Mutating a minibinder against the transcriptional antiterminator Rof

The target is the transcriptional antiterminator Rof from Oceanospirillales.

Target sequence: MPDADPFILDCDLHDYLEIACLFHYRVRLILTDQAPVEGVARTTLTESGSREWLRLDIGSEHRDIELHRLKQLEVLTPNARFREVRFR

Starting binder: GIRLVRIEEFRDPGRYRYIFYFEKDGEEYEIRVAVNANSPVDLDRAFRKLSRLMPLLEEAINQ

Here is the predicted structure of the unmutated complex.
Amino acid sequence: MPDADPFILDCDLHDYLEIACLFHYRVRLILTDQAPVEGVARTTLTESGSREWLRLDIGSEHRDIELHRLKQLEVLTPNARFREVRFR
Amino acid sequence: GIRLVRIEEFRDPGRYRYIFYFEKDGEEYEIRVAVNANSPVDLDRAFRKLSRLMPLLEEAINQ
Repeated sequence: MPDADPFILDCDLHDYLEIACLFHYRVRLILTDQAPVEGVARTTLTESGSREWLRLDIGSEHRDIELHRLKQLEVLTPNARFREVRFR
Repeated sequence: GIRLVRIEEFRDPGRYRYIFYFEKDGEEYEIRVAVNANSPVDLDRAFRKLSRLMPLLEEAINQ
């Protein structure tokens, strides 16, 4: 069933995710229906069918968070180019 | 220097995503962009975003 709130990540806000991955920022993600998660931004992943994820490294493991779940990203790495992005 | 070696395109309704692949000194790097696109042939907006992100990639490589 399609999402009743068809939030699509703003294309310009996507650039902040790319920056976080380029510099491997440690971030805290505030999510729509899940507890917050913290880790190092590694990459975004794209699948056919328009789904996109952000990969976080958490210790020796990783977690992939689908982008439409993101409410907010906080940067924990000091002296980063930005501190916070709100997606919804 | 750094060299663009491949572009992948993903077409979603009203939104295109591009992955630009680069090589420098035997290492591979990627920059990913998303654009609002209804033009089937124009990469111009994606390249404009790439031009803004490339200096940041180069900075990150040199850290």

All structures and binding effects described here are computed by a model, not measured.

The mutant D12Y+R15V+E59Y scores below the starting binder, which remains the template. On the second strand, R15 forms a salt bridge with target E52 and a hydrogen bond to the backbone of target L9, and valine can do neither. On the helix, Y59 still rests on target F23 but loses the salt bridge to target R81. These losses probably outweigh the added contact of Y12, on the first strand, with target G49.

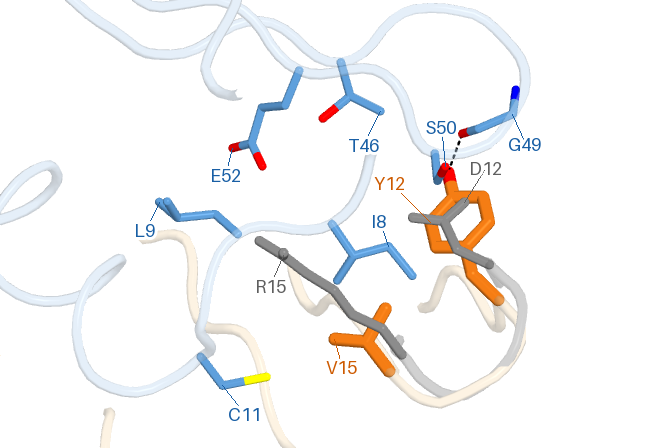
R15V and D12Y near target L9, C11, G49, S50 and E52, with old side chains gray, new ones orange and target residues blue. Each close-up shows one of several predicted models, with close polar atoms joined by dashes; a bond that most other predictions lack is treated as absent in the text.

F10L+E30L+K49N is predicted to diminish binding sharply, and the model cannot place this binder with confidence. F10 and E30 have little contact with the target, whereas K49, on the helix, pairs with target D12 and D15 and hydrogen-bonds to the backbone of target C11. Losing that positive charge is the likeliest cause, though the three mutations are not separated.

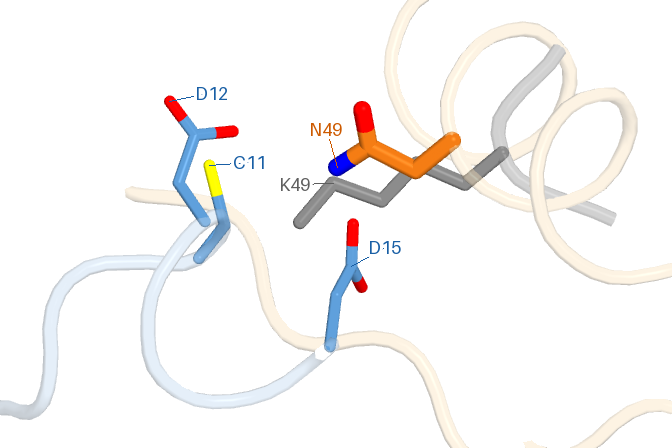
K49N beside target C11, D12 and D15.

L56F scores below the template. Leucine and phenylalanine at this helix position both lie against target I19, F23 and R81, so the contacts do not explain the drop. A rigid ring may simply fit the space less well.

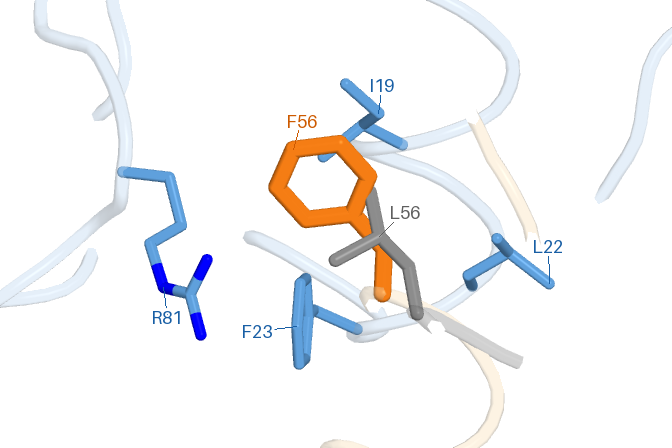
L56F among target I19, L22, F23 and R81.

With R32M, on the third strand, predicted binding is greatly reduced. Arginine lies along target E18 and hydrogen-bonds to target T43. Methionine keeps a backbone hydrogen bond involving E18 but settles against target H14 and loses the bond to T43. This acidic, polar patch appears to need more than a long hydrophobic chain.

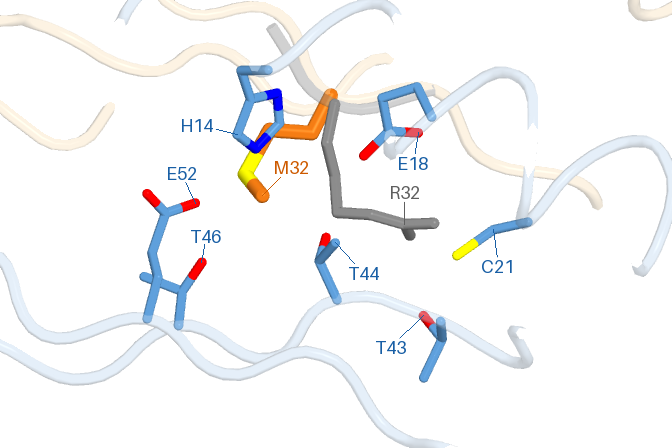
R32M with target H14, E18, T43 and T44.

E30Y, on the same strand, is predicted to diminish binding. Glutamate only grazes target E18 and L22, while tyrosine gains a hydrogen bond to target T43. The contacts leave the decline unexplained, but it shows that an added hydrogen bond need not help.

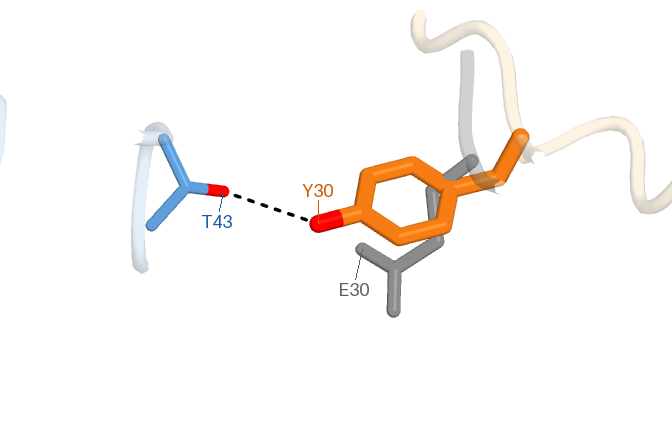
E30Y next to target T43.

R52F scores above the template and replaces it. This helix position gives up a salt bridge with target D15 and instead packs against target I19, alongside binder L53 and L56. Since binder K49 already pairs with D15, covering a hydrophobic side chain is plausibly worth more than supplying another positive charge.

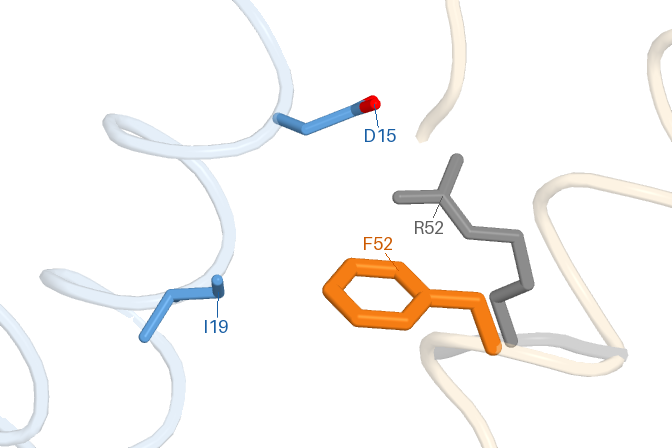
R52F near target D15 and I19.

R15Q+E30K+L53I falls far below the new template. Glutamine cannot keep the salt bridge to target E52 and merely brushes its surroundings. On the helix, I53 contacts target E18 where leucine contacted I19, while K30 stays as peripheral as glutamate was. Either the lost charge pair or the altered packing could be responsible.

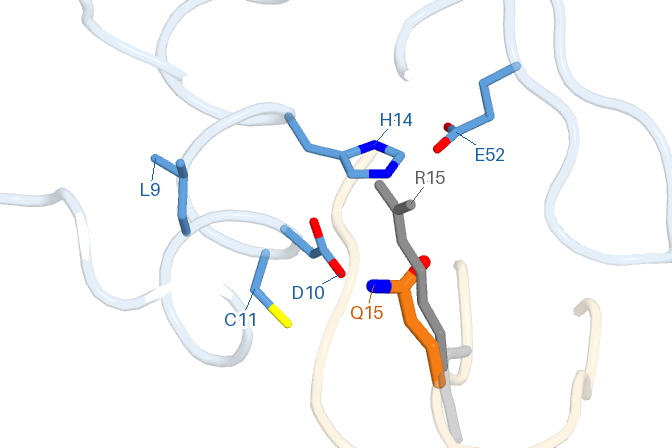
R15Q with target L9, D10, C11, H14 and E52.

For A60L, near the end of the helix, predicted binding is much reduced. Leucine touches target F23 just as alanine does, but binder L57 loses target L22 and binder E59 loses F23. The larger side chain may push the helix away, spoiling its neighbors' packing.

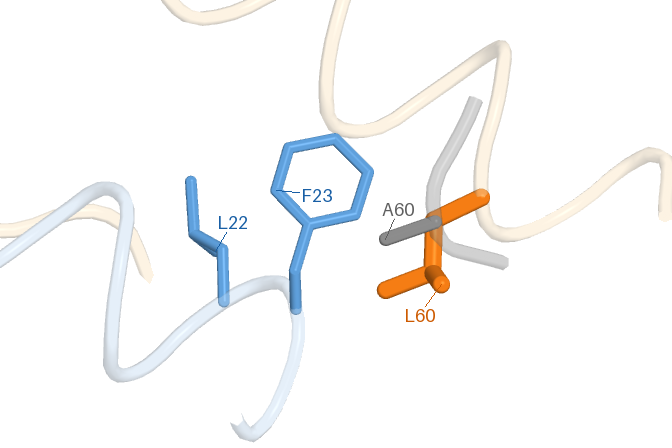
A60L beside target L22 and F23.

E59N also scores far below the template. Glutamate both lies against target F23 and forms a salt bridge with target R81, while the shorter, neutral asparagine hardly reaches either. Length and negative charge both seem useful here.

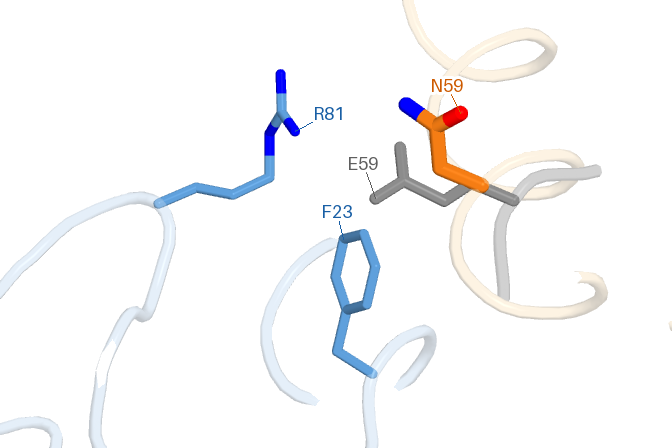
E59N with target F23 and R81.

R17Y, on the second strand, leaves predicted binding essentially unchanged and is not kept. Tyrosine preserves the packing on target T46 and trades a hydrogen bond to it for one to target E52. The exchange appears about even.

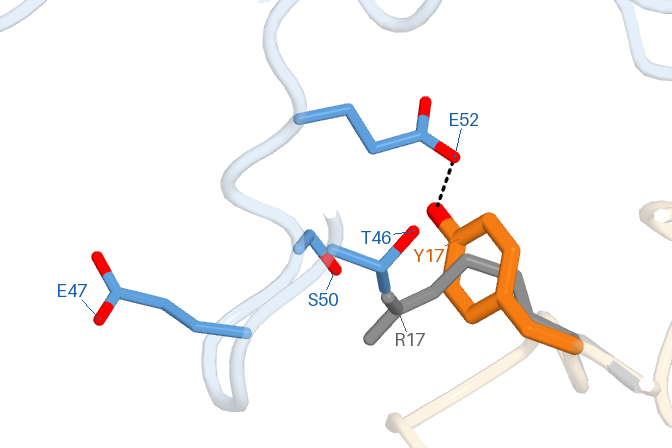
R17Y near target T46, S50 and E52.

D44K scores level with the template, which stays. Neither residue makes a lasting contact with the target from this part of the helix, which probably explains why reversing the charge matters so little.

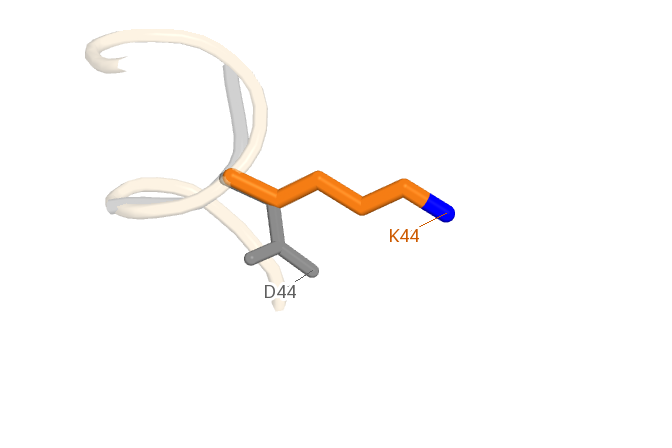
D44K, with no target residue close enough to be drawn.

K49E, another charge reversal, is predicted to diminish binding severely, and no reliable placement of the binder emerges. It removes the lysine that pairs with target D12 and D15 and substitutes a charge they should repel. Here the position is changed alone, strengthening the suspicion that K49N harmed the earlier triple mutant.

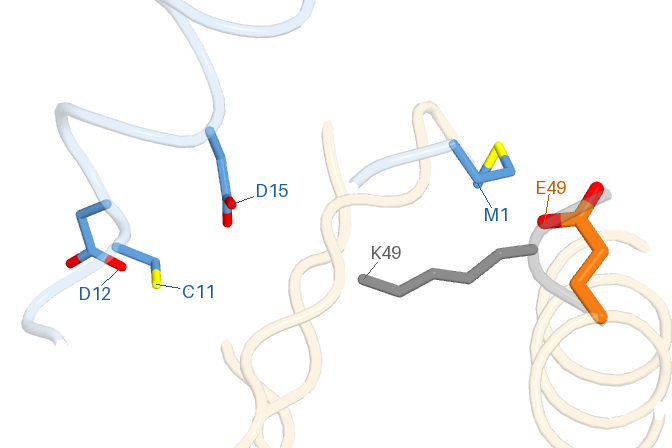
K49E with target C11, D12 and D15.

Predicted binding is improved by binder D12N, which joins R52F in the template. Asparagine rests on target S50 as aspartate did, but elsewhere binder R17 gains a salt bridge with target E52, and binder F52 gains contact with target D15. Removing a negative charge may suit this acidic target, although the direct contact reveals no cause.

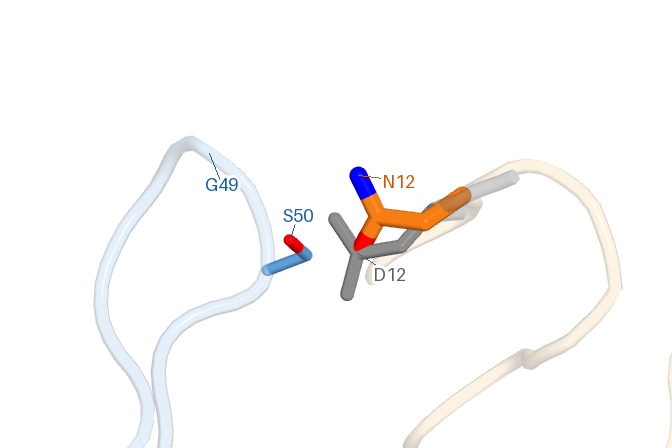
D12N next to target G49 and S50.

G14Y scores about the same as the template and is set aside. Glycine in this loop has no stable contact, whereas tyrosine reaches target I8 and S50. Extra contact at a loop evidently does not guarantee a gain.

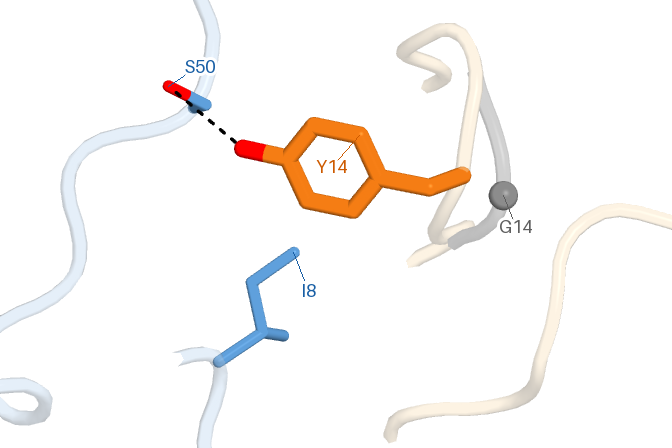
G14Y with target I8 and S50.

F22L+A34L+N36P is predicted to boost binding, and all three mutations enter the template. On the third strand, L34 keeps alanine's contacts with target C11 and H14 and extends to target E52, while P36 packs against C11, which asparagine scarcely touched. Binder R17 shifts from target E52 toward T44 and L45. Position 22 stays out of the interface. Fuller nonpolar packing around C11 is a reasonable explanation, but no single mutation can be credited.

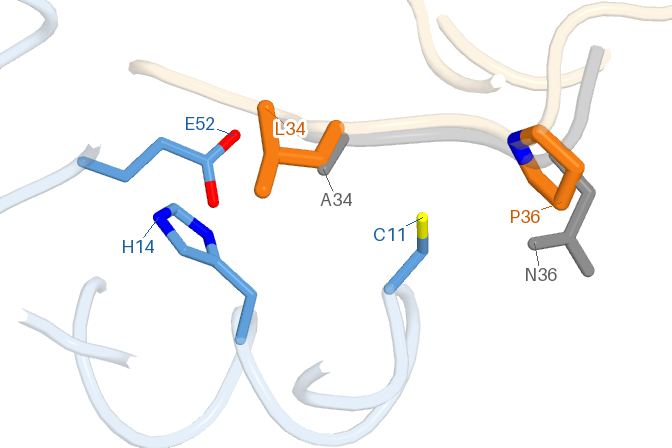
A34L and N36P around target C11, H14 and E52.

With L56M, predicted binding holds steady, so leucine stays. Methionine still covers target I19 and F23, though it loses R81. Together with L56F, this suggests that the site accepts a flexible hydrophobic chain more readily than an aromatic ring.

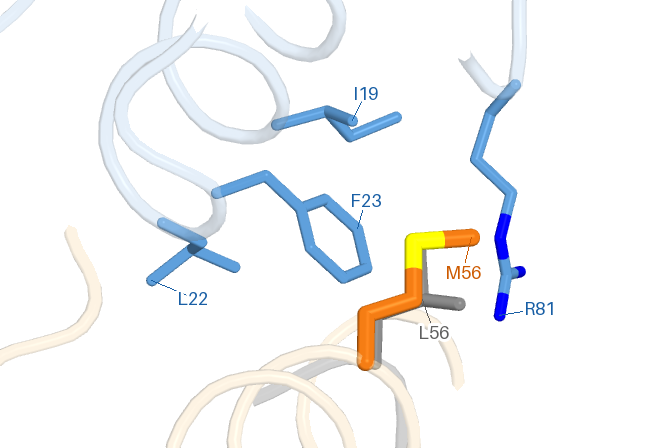
L56M among target I19, L22, F23 and R81.

R15P+E59L+A60Y scores far below the template. Proline keeps the packing on target I8 and C11 but loses the hydrogen bond to L9 and the salt bridge to E52. L59 gives up both target F23 and the charge pair with R81. Y60 adds contacts with target L22 and H24, yet these do not rescue the mutant, and bulk at this position may itself be costly, as with A60L.

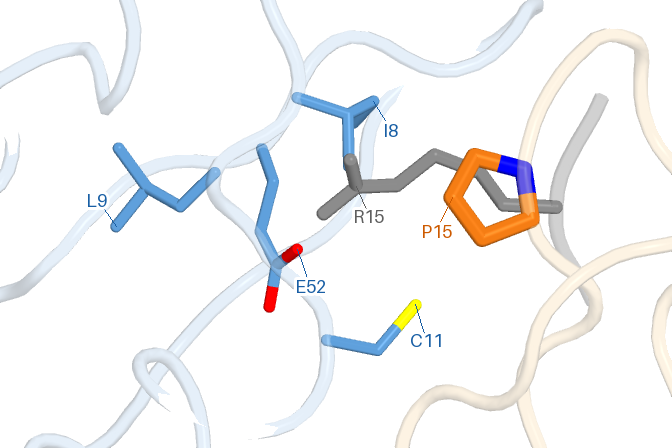
R15P near target I8, L9, C11 and E52.

The best design is therefore the template carrying D12N+F22L+A34L+N36P+R52F. It scores far above the starting binder, and its interface is modelled with confidence.

Final binder: GIRLVRIEEFRNPGRYRYIFYLEKDGEEYEIRVLVPANSPVDLDRAFRKLSFLMPLLEEAINQ

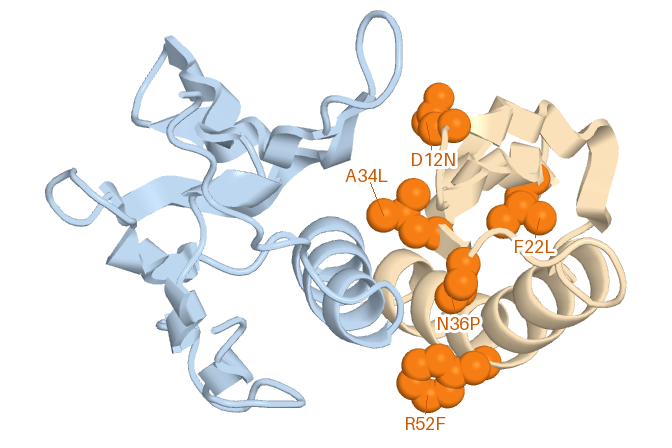
The final complex, with the target pale blue, the binder pale orange and side chains that differ from the start as orange spheres.

Against this target, the predictions favor well-placed charges around a hydrophobic patch. Binder K49 should stay positive for target D12 and D15, R32 should keep its long, basic side chain for target E18, T43 and T44, and E59 should stay acidic for target R81. R15, facing target E52, also looks worth keeping, although it was only replaced in combination with other mutations.

Along the helix, the predictions favor hydrophobic cover for target I19, L22 and F23, from binder F52, L53, leucine or methionine at 56, L57 and a small A60. On the strands, they favor asparagine over aspartate at binder position 12, and L34 with P36 near target C11, a pair tested only together with F22L. Binder positions 14, 17 and 44 tolerate the replacements tried. The changes to avoid are removing the anchoring charges, enlarging position 60, and placing phenylalanine at 56 or tyrosine at 30.